Student: The target is a bacterial heterodisulfide reductase subunit A-like protein.

Target sequence: MSSTDVNSERKALLFCTCSGACPSMEKINFWTLAERVRLELGDQVEFMALHPRLCEEDGERLMARILAPTLKFITPACAEKRQEKLLRDGFAKAGVPMDAEHWIPVSMAQQDTEQVLERIKAALGDGRGKE

Starting minibinder sequence: MSVEEKIEEKIKDFVDYVKGDPSYKEIESALFDLAIDLIEISLNSKKAFLAEYETENGLKITVSKKPKKDGFENSVRIAFKGLMVYVFIKDN

The predicted pose of the binder on its target:
């Protein structure tokens, strides 16, 4: 089991910035956020991608290529209930259930950069904080 | 072709595409496709590098392959007219 260790839950980050469609993200500096994730949290994720519209055809193509049942996906994006509806087709096309084992939504709505980063850190810690 | 020549070719393709005045959504899609092409070039490289580009139409790109303890970290950052794509991925 050479690829398995104490933090064996393999995670990836998929950001949706809702390019101009959701003003509730206006306080977020996405350059700063992405750099903070790469520098401070990069060892905790397999990859990160920042995409303007995960719920559109291009985002669904991306999800069909990178979602896998062996990874848990953290999706910093719109409100969590909206994510359930908007990302459903992408998860379905990838054959990955939208359940707690494969997906952690993180709302960026009405947050600033630091608040989103803290929510991402909390989501990355869920597997470790079980006990 | 060298890593730099491969990257420059993809950048030129994007710049030429934008000259056709595509929609905002088409530009967003093309920026991400460019990022994937560039990250693939970085993944295929055997050596570390840092390449930075800025075009006259305002496209800014950084492509890097940085050594890490267990391999490399590949990253691509693209900014264009307020749009942003950022990808990083580790290789083994």

Tutor: All structures and changes in binding here are predictions, not measurements.

Student: How does p.Phe32Thr, in the binder's second helix, fare?

Tutor: It scores above the start and is kept. Phe32 rests against the target's His51 and Leu62, whereas threonine hydrogen bonds to His51 and Asp58, so a small polar side chain probably suits this spot. Nearby, binder Ile36 now reaches target Leu62, while binder Glu28 loses a hydrogen bond to target Ser19 and sits near Asp58.

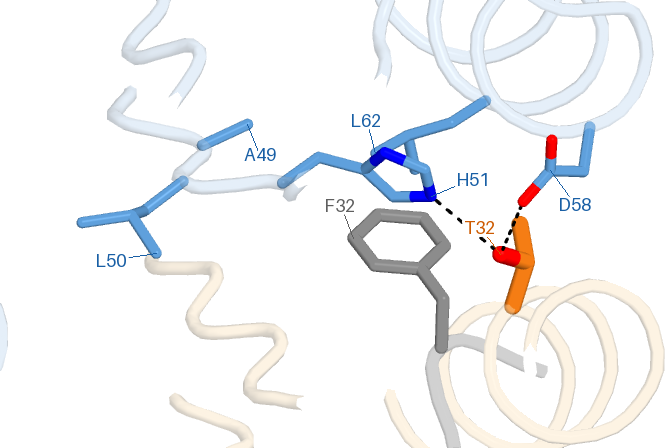
Binder p.Phe32Thr, old side chain gray and new orange, with target Ala49, Leu50, His51, Asp58 and Leu62 in blue. Here and below, any dashes link polar atoms that lie close in one sampled model; some don't hold up in repeat predictions, and the text doesn't count them.

Student: What about p.Ile36Thr, one turn along?

Tutor: This mutant underperforms the best design so far in silico. Isoleucine touches the target's Leu62 and Arg65, but threonine reaches only Arg65. Losing nonpolar contact with the leucine is the likely cost.

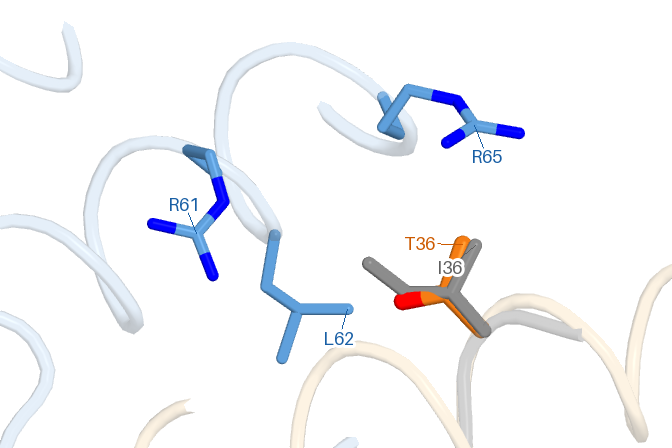
Binder p.Ile36Thr beside target Arg61, Leu62 and Arg65.

Student: And reversing a charge in that helix with p.Glu40Arg?

Tutor: It scores about the same, so Glu40 stays. A salt bridge to target Arg65 gives way to two neighbouring positive charges. That sounds costly, but the pairing apparently contributes little.

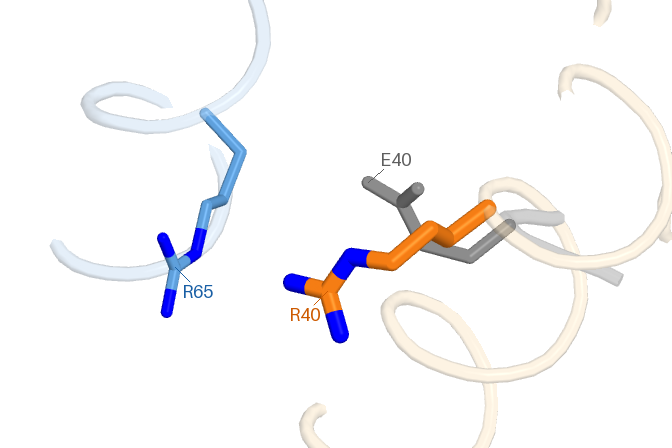
Binder p.Glu40Arg beside target Arg65.

Student: What does p.Arg77Trp do in the third strand?

Tutor: It scores below the best design so far. Either side chain lies against target Trp31, but tryptophan cannot replace arginine's salt bridge to target Glu35. Binder Tyr86 also loses its hold on Glu35, which may add to the penalty.

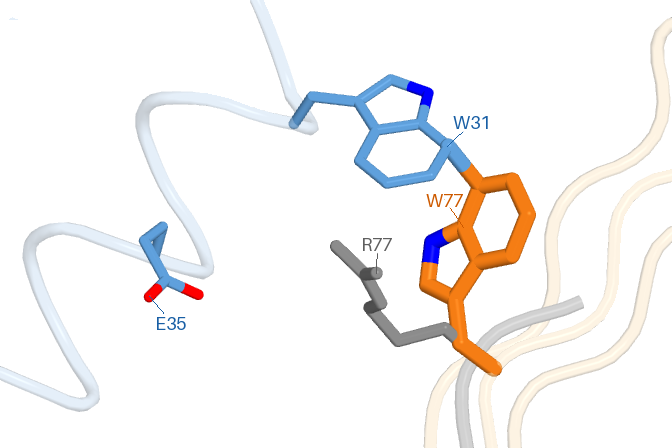
Binder p.Arg77Trp with target Trp31 and Glu35.

Student: How about p.Tyr86Phe, in the fourth strand?

Tutor: The prediction is essentially level, and tyrosine remains. Removing the hydroxyl removes a hydrogen bond to target Glu35, while the ring gains contact with target Trp31 and Arg38, perhaps in compensation. The main-chain hydrogen bond to target Leu50 persists.

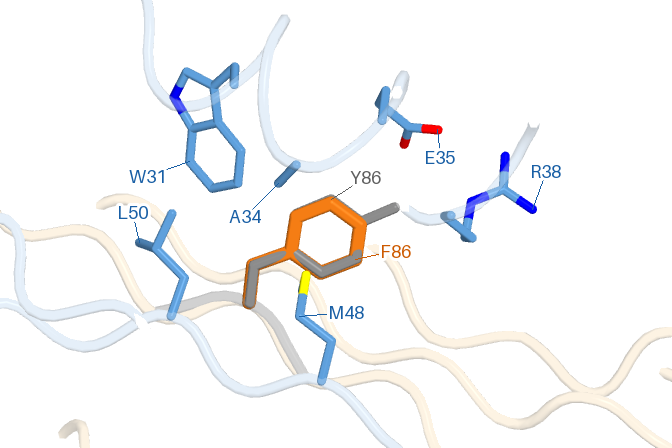
Binder p.Tyr86Phe among target Trp31, Ala34, Glu35, Arg38, Met48 and Leu50.

Student: And the combination p.Lys19Asp/p.Tyr86Phe?

Tutor: It scores on a par with the best design so far, and neither substitution is kept. Binder position 19, in the first helix, has no lasting contact with the target in either form. Phe86 again gives up the hydrogen bond to target Glu35 but preserves the ring's packing.

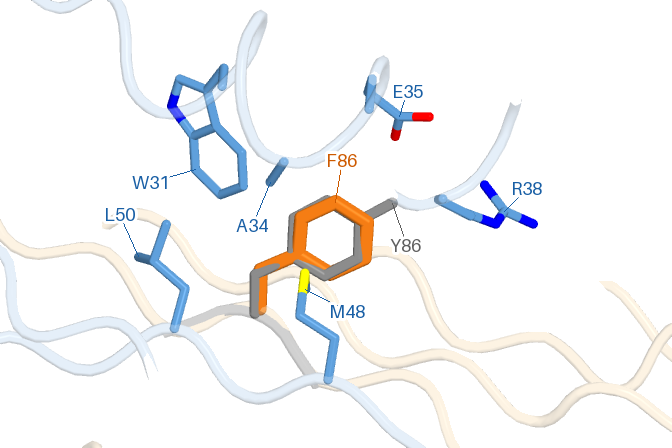
The pair's p.Tyr86Phe substitution, with target Trp31, Ala34, Glu35 and Met48.

Student: Back in the second helix, what happens with p.Glu28Gln?

Tutor: It outperforms the best design so far in silico and is carried forward. Glutamate forms a salt bridge with target Arg53 but lies close to the negative Asp58. Neutral glutamine gives up that bridge and hydrogen bonds to target Glu56 and Asp58, plausibly turning repulsion into attraction.

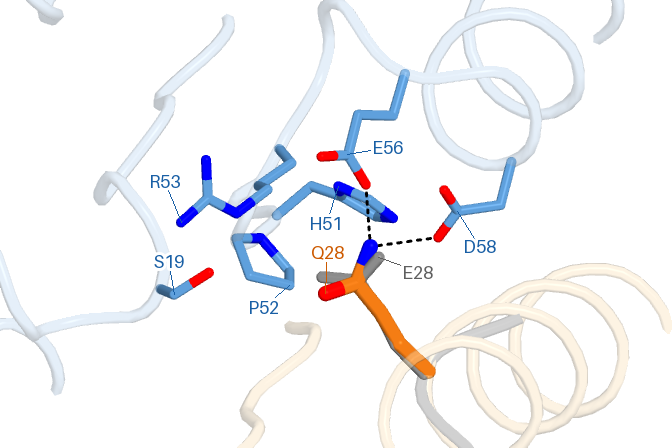
Binder p.Glu28Gln near target Pro52, Arg53, Glu56 and Asp58.

Student: What comes of p.Asp33Glu in the same helix?

Tutor: This one scores below the best design so far. Both acids form a salt bridge with target Arg61, and the longer glutamate also leans against it. The contacts don't explain the drop.

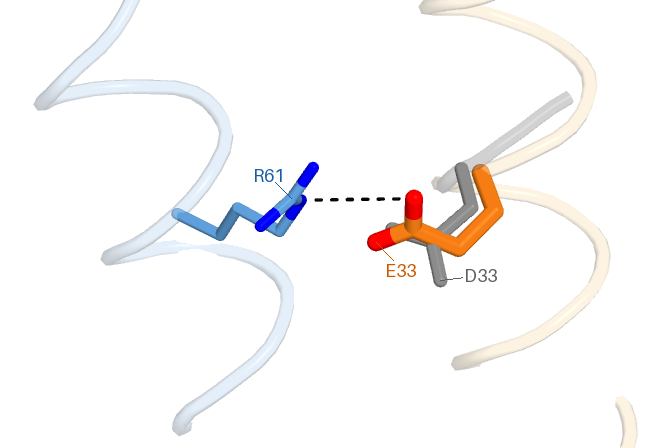
Binder p.Asp33Glu beside target Arg61.

Student: And p.Val85Phe, in the fourth strand?

Tutor: It scores above the best design so far and takes its place. Valine only grazes the target, whereas phenylalanine settles against its His51 and Pro52. The larger nonpolar surface seems to outweigh losses elsewhere, including binder Arg77's salt bridge to target Glu35.

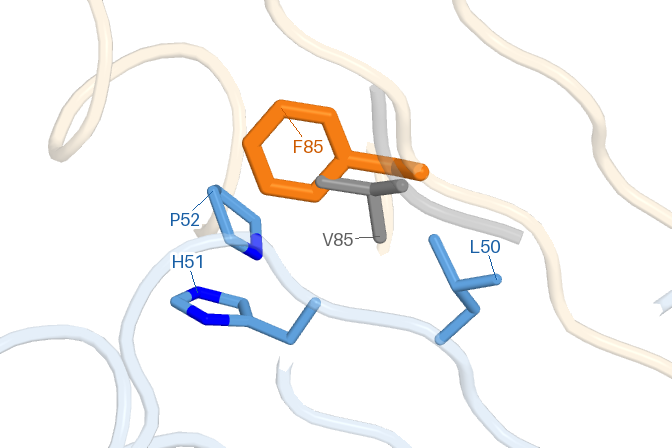
Binder p.Val85Phe with target Leu50, His51 and Pro52.

Student: How does p.Ile78Leu do in the third strand?

Tutor: There is no appreciable predicted change, so isoleucine stays. Both isomers merely brush target Trp31, probably too lightly for their shapes to matter.

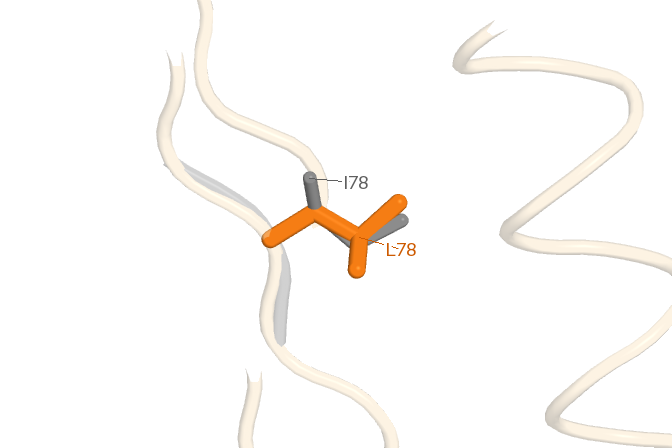
Binder p.Ile78Leu, with no target residue near enough to draw.

Student: What about p.Ala35Phe/p.Ser75Val?

Tutor: In silico, the pair outperforms the best design so far, and both are kept. Neither original residue steadily touches the target. Now Phe35, in the second helix, meets target Leu62, while Val75, in the third strand, skims target Arg38. The ring's hydrophobic contact is a plausible contributor, but no mutant separates the two substitutions.

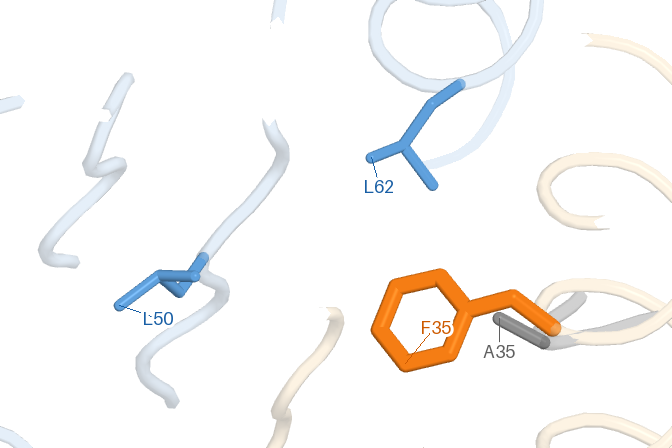
The pair's p.Ala35Phe substitution, with target Leu50 and Leu62.

Student: What does p.Tyr86Lys do?

Tutor: It ties, roughly, with the best design so far and is not adopted. Tyrosine's hydrogen bonds to target Glu35 and Arg38 give way to a salt bridge with Glu35 and a like charge near Arg38. All three residues tried here keep the backbone bond to target Leu50 and contact with Met48, which may explain the tolerance.

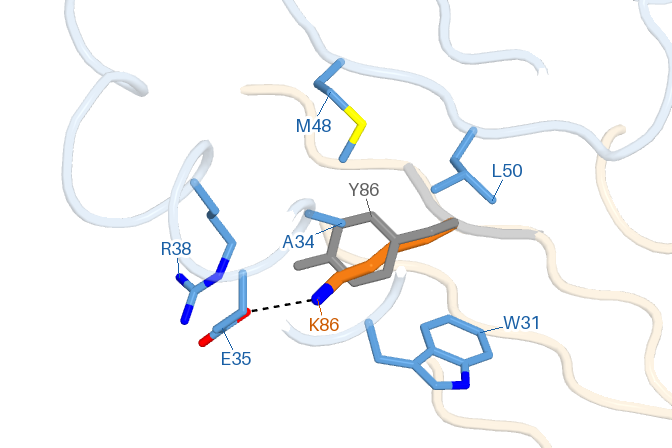
Binder p.Tyr86Lys among target Trp31, Glu35, Arg38, Met48 and Leu50.

Student: And p.Lys25His/p.Ile78Met?

Tutor: The mutant scores about level, so neither is retained. In the second helix, His25 hydrogen bonds to target Glu56, which lysine hardly reaches. Met78, like isoleucine, only grazes target Trp31. The added bond brings no evident benefit in this pairing.

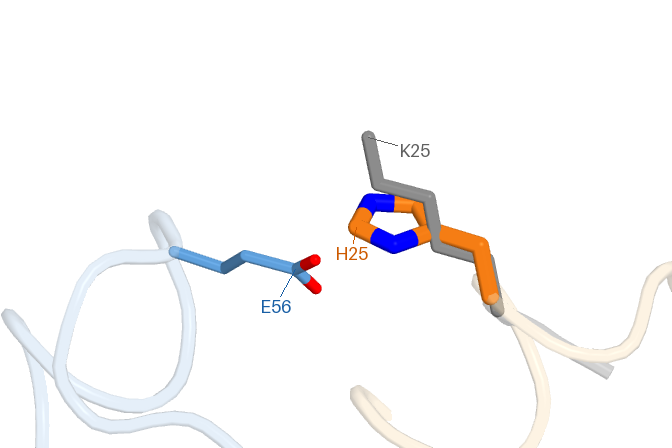
The pair's p.Lys25His substitution, beside target Glu56.

Student: How does p.Phe85Trp compare?

Tutor: It scores neither clearly above nor below, and phenylalanine stays. Tryptophan holds on to target Pro52 but loses His51, while its binder neighbours Leu83 and Met84 gain contacts with target Ser19 and Leu50, respectively. Packing seems redistributed rather than improved.

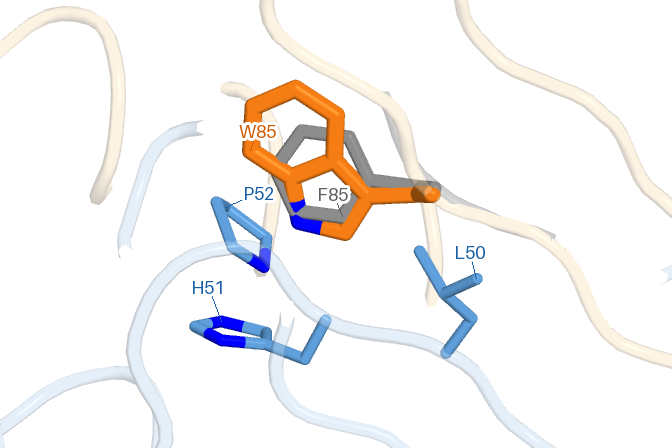
Binder p.Phe85Trp with target Leu50, His51 and Pro52.

Student: What about p.Lys90Gly, further along the fourth strand?

Tutor: Predicted binding is much the same, and lysine is retained. Its hydrogen bonds to the target backbone at Gly42 and Val45 vanish, leaving glycine in faint contact with target Glu46. Those bonds appear dispensable.

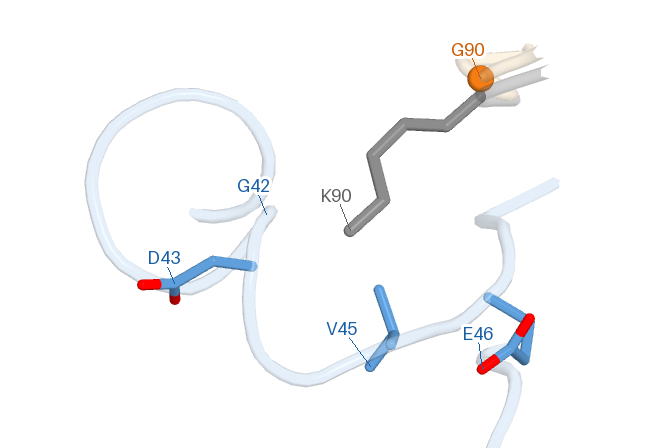
Binder p.Lys90Gly near target Gly42, Asp43, Val45 and Glu46.

Student: And p.Phe88Glu in that strand?

Tutor: It underperforms the best design so far in silico. Phenylalanine nestles among the target's Val37, Arg38, Gly42, Val45 and Met48. Glutamate keeps the backbone bond to Met48 but rests only against Arg38. A charged group is probably a poor fit for this largely nonpolar patch.

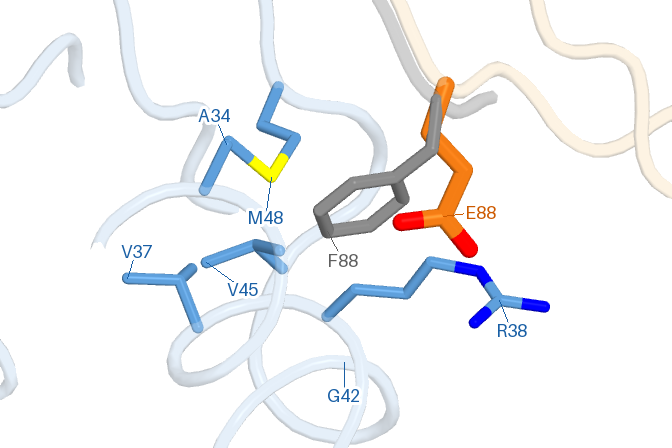
Binder p.Phe88Glu among target Val37, Arg38, Gly42, Val45 and Met48.

Student: Which design is best overall?

Tutor: The one carrying p.Glu28Gln/p.Phe32Thr/p.Ala35Phe/p.Ser75Val/p.Val85Phe. It scores far above the start, and its interface is predicted with confidence.

Its sequence is: MSVEEKIEEKIKDFVDYVKGDPSYKEIQSALTDLFIDLIEISLNSKKAFLAEYETENGLKITVSKKPKKDGFENVVRIAFKGLMFYVFIKDN

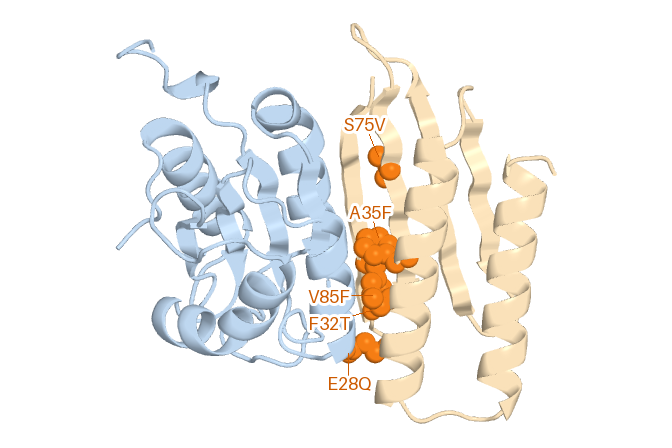
The final complex, target pale blue and binder pale orange, with side chains that differ from the start as orange spheres.

Student: So what does this target want from a binder?

Tutor: The predictions favor two adjoining surfaces. One is the binder's fourth strand, whose positions 86 and 88 pair through the backbone with target Leu50 and Met48. It does best with phenylalanine at 88 and an aromatic ring at 85, against target Pro52, while 86 accepts tyrosine, phenylalanine or lysine.

The other is the second helix. There the predictions favor neutral hydrogen bonders, Gln28 and Thr32, facing target Asp58, and Asp33 opposite target Arg61. Hydrophobic Ile36 covers target Leu62, as does Phe35, whose benefit is seen only together with Val75.

They argue against glutamate at binder positions 28, 33 or 88, a bulky ring at 32, threonine at 36, and tryptophan in place of Arg77. The substitutions tried at 19, 25, 40, 78 and 90 make little predicted difference, even where a salt bridge or hydrogen bond comes or goes.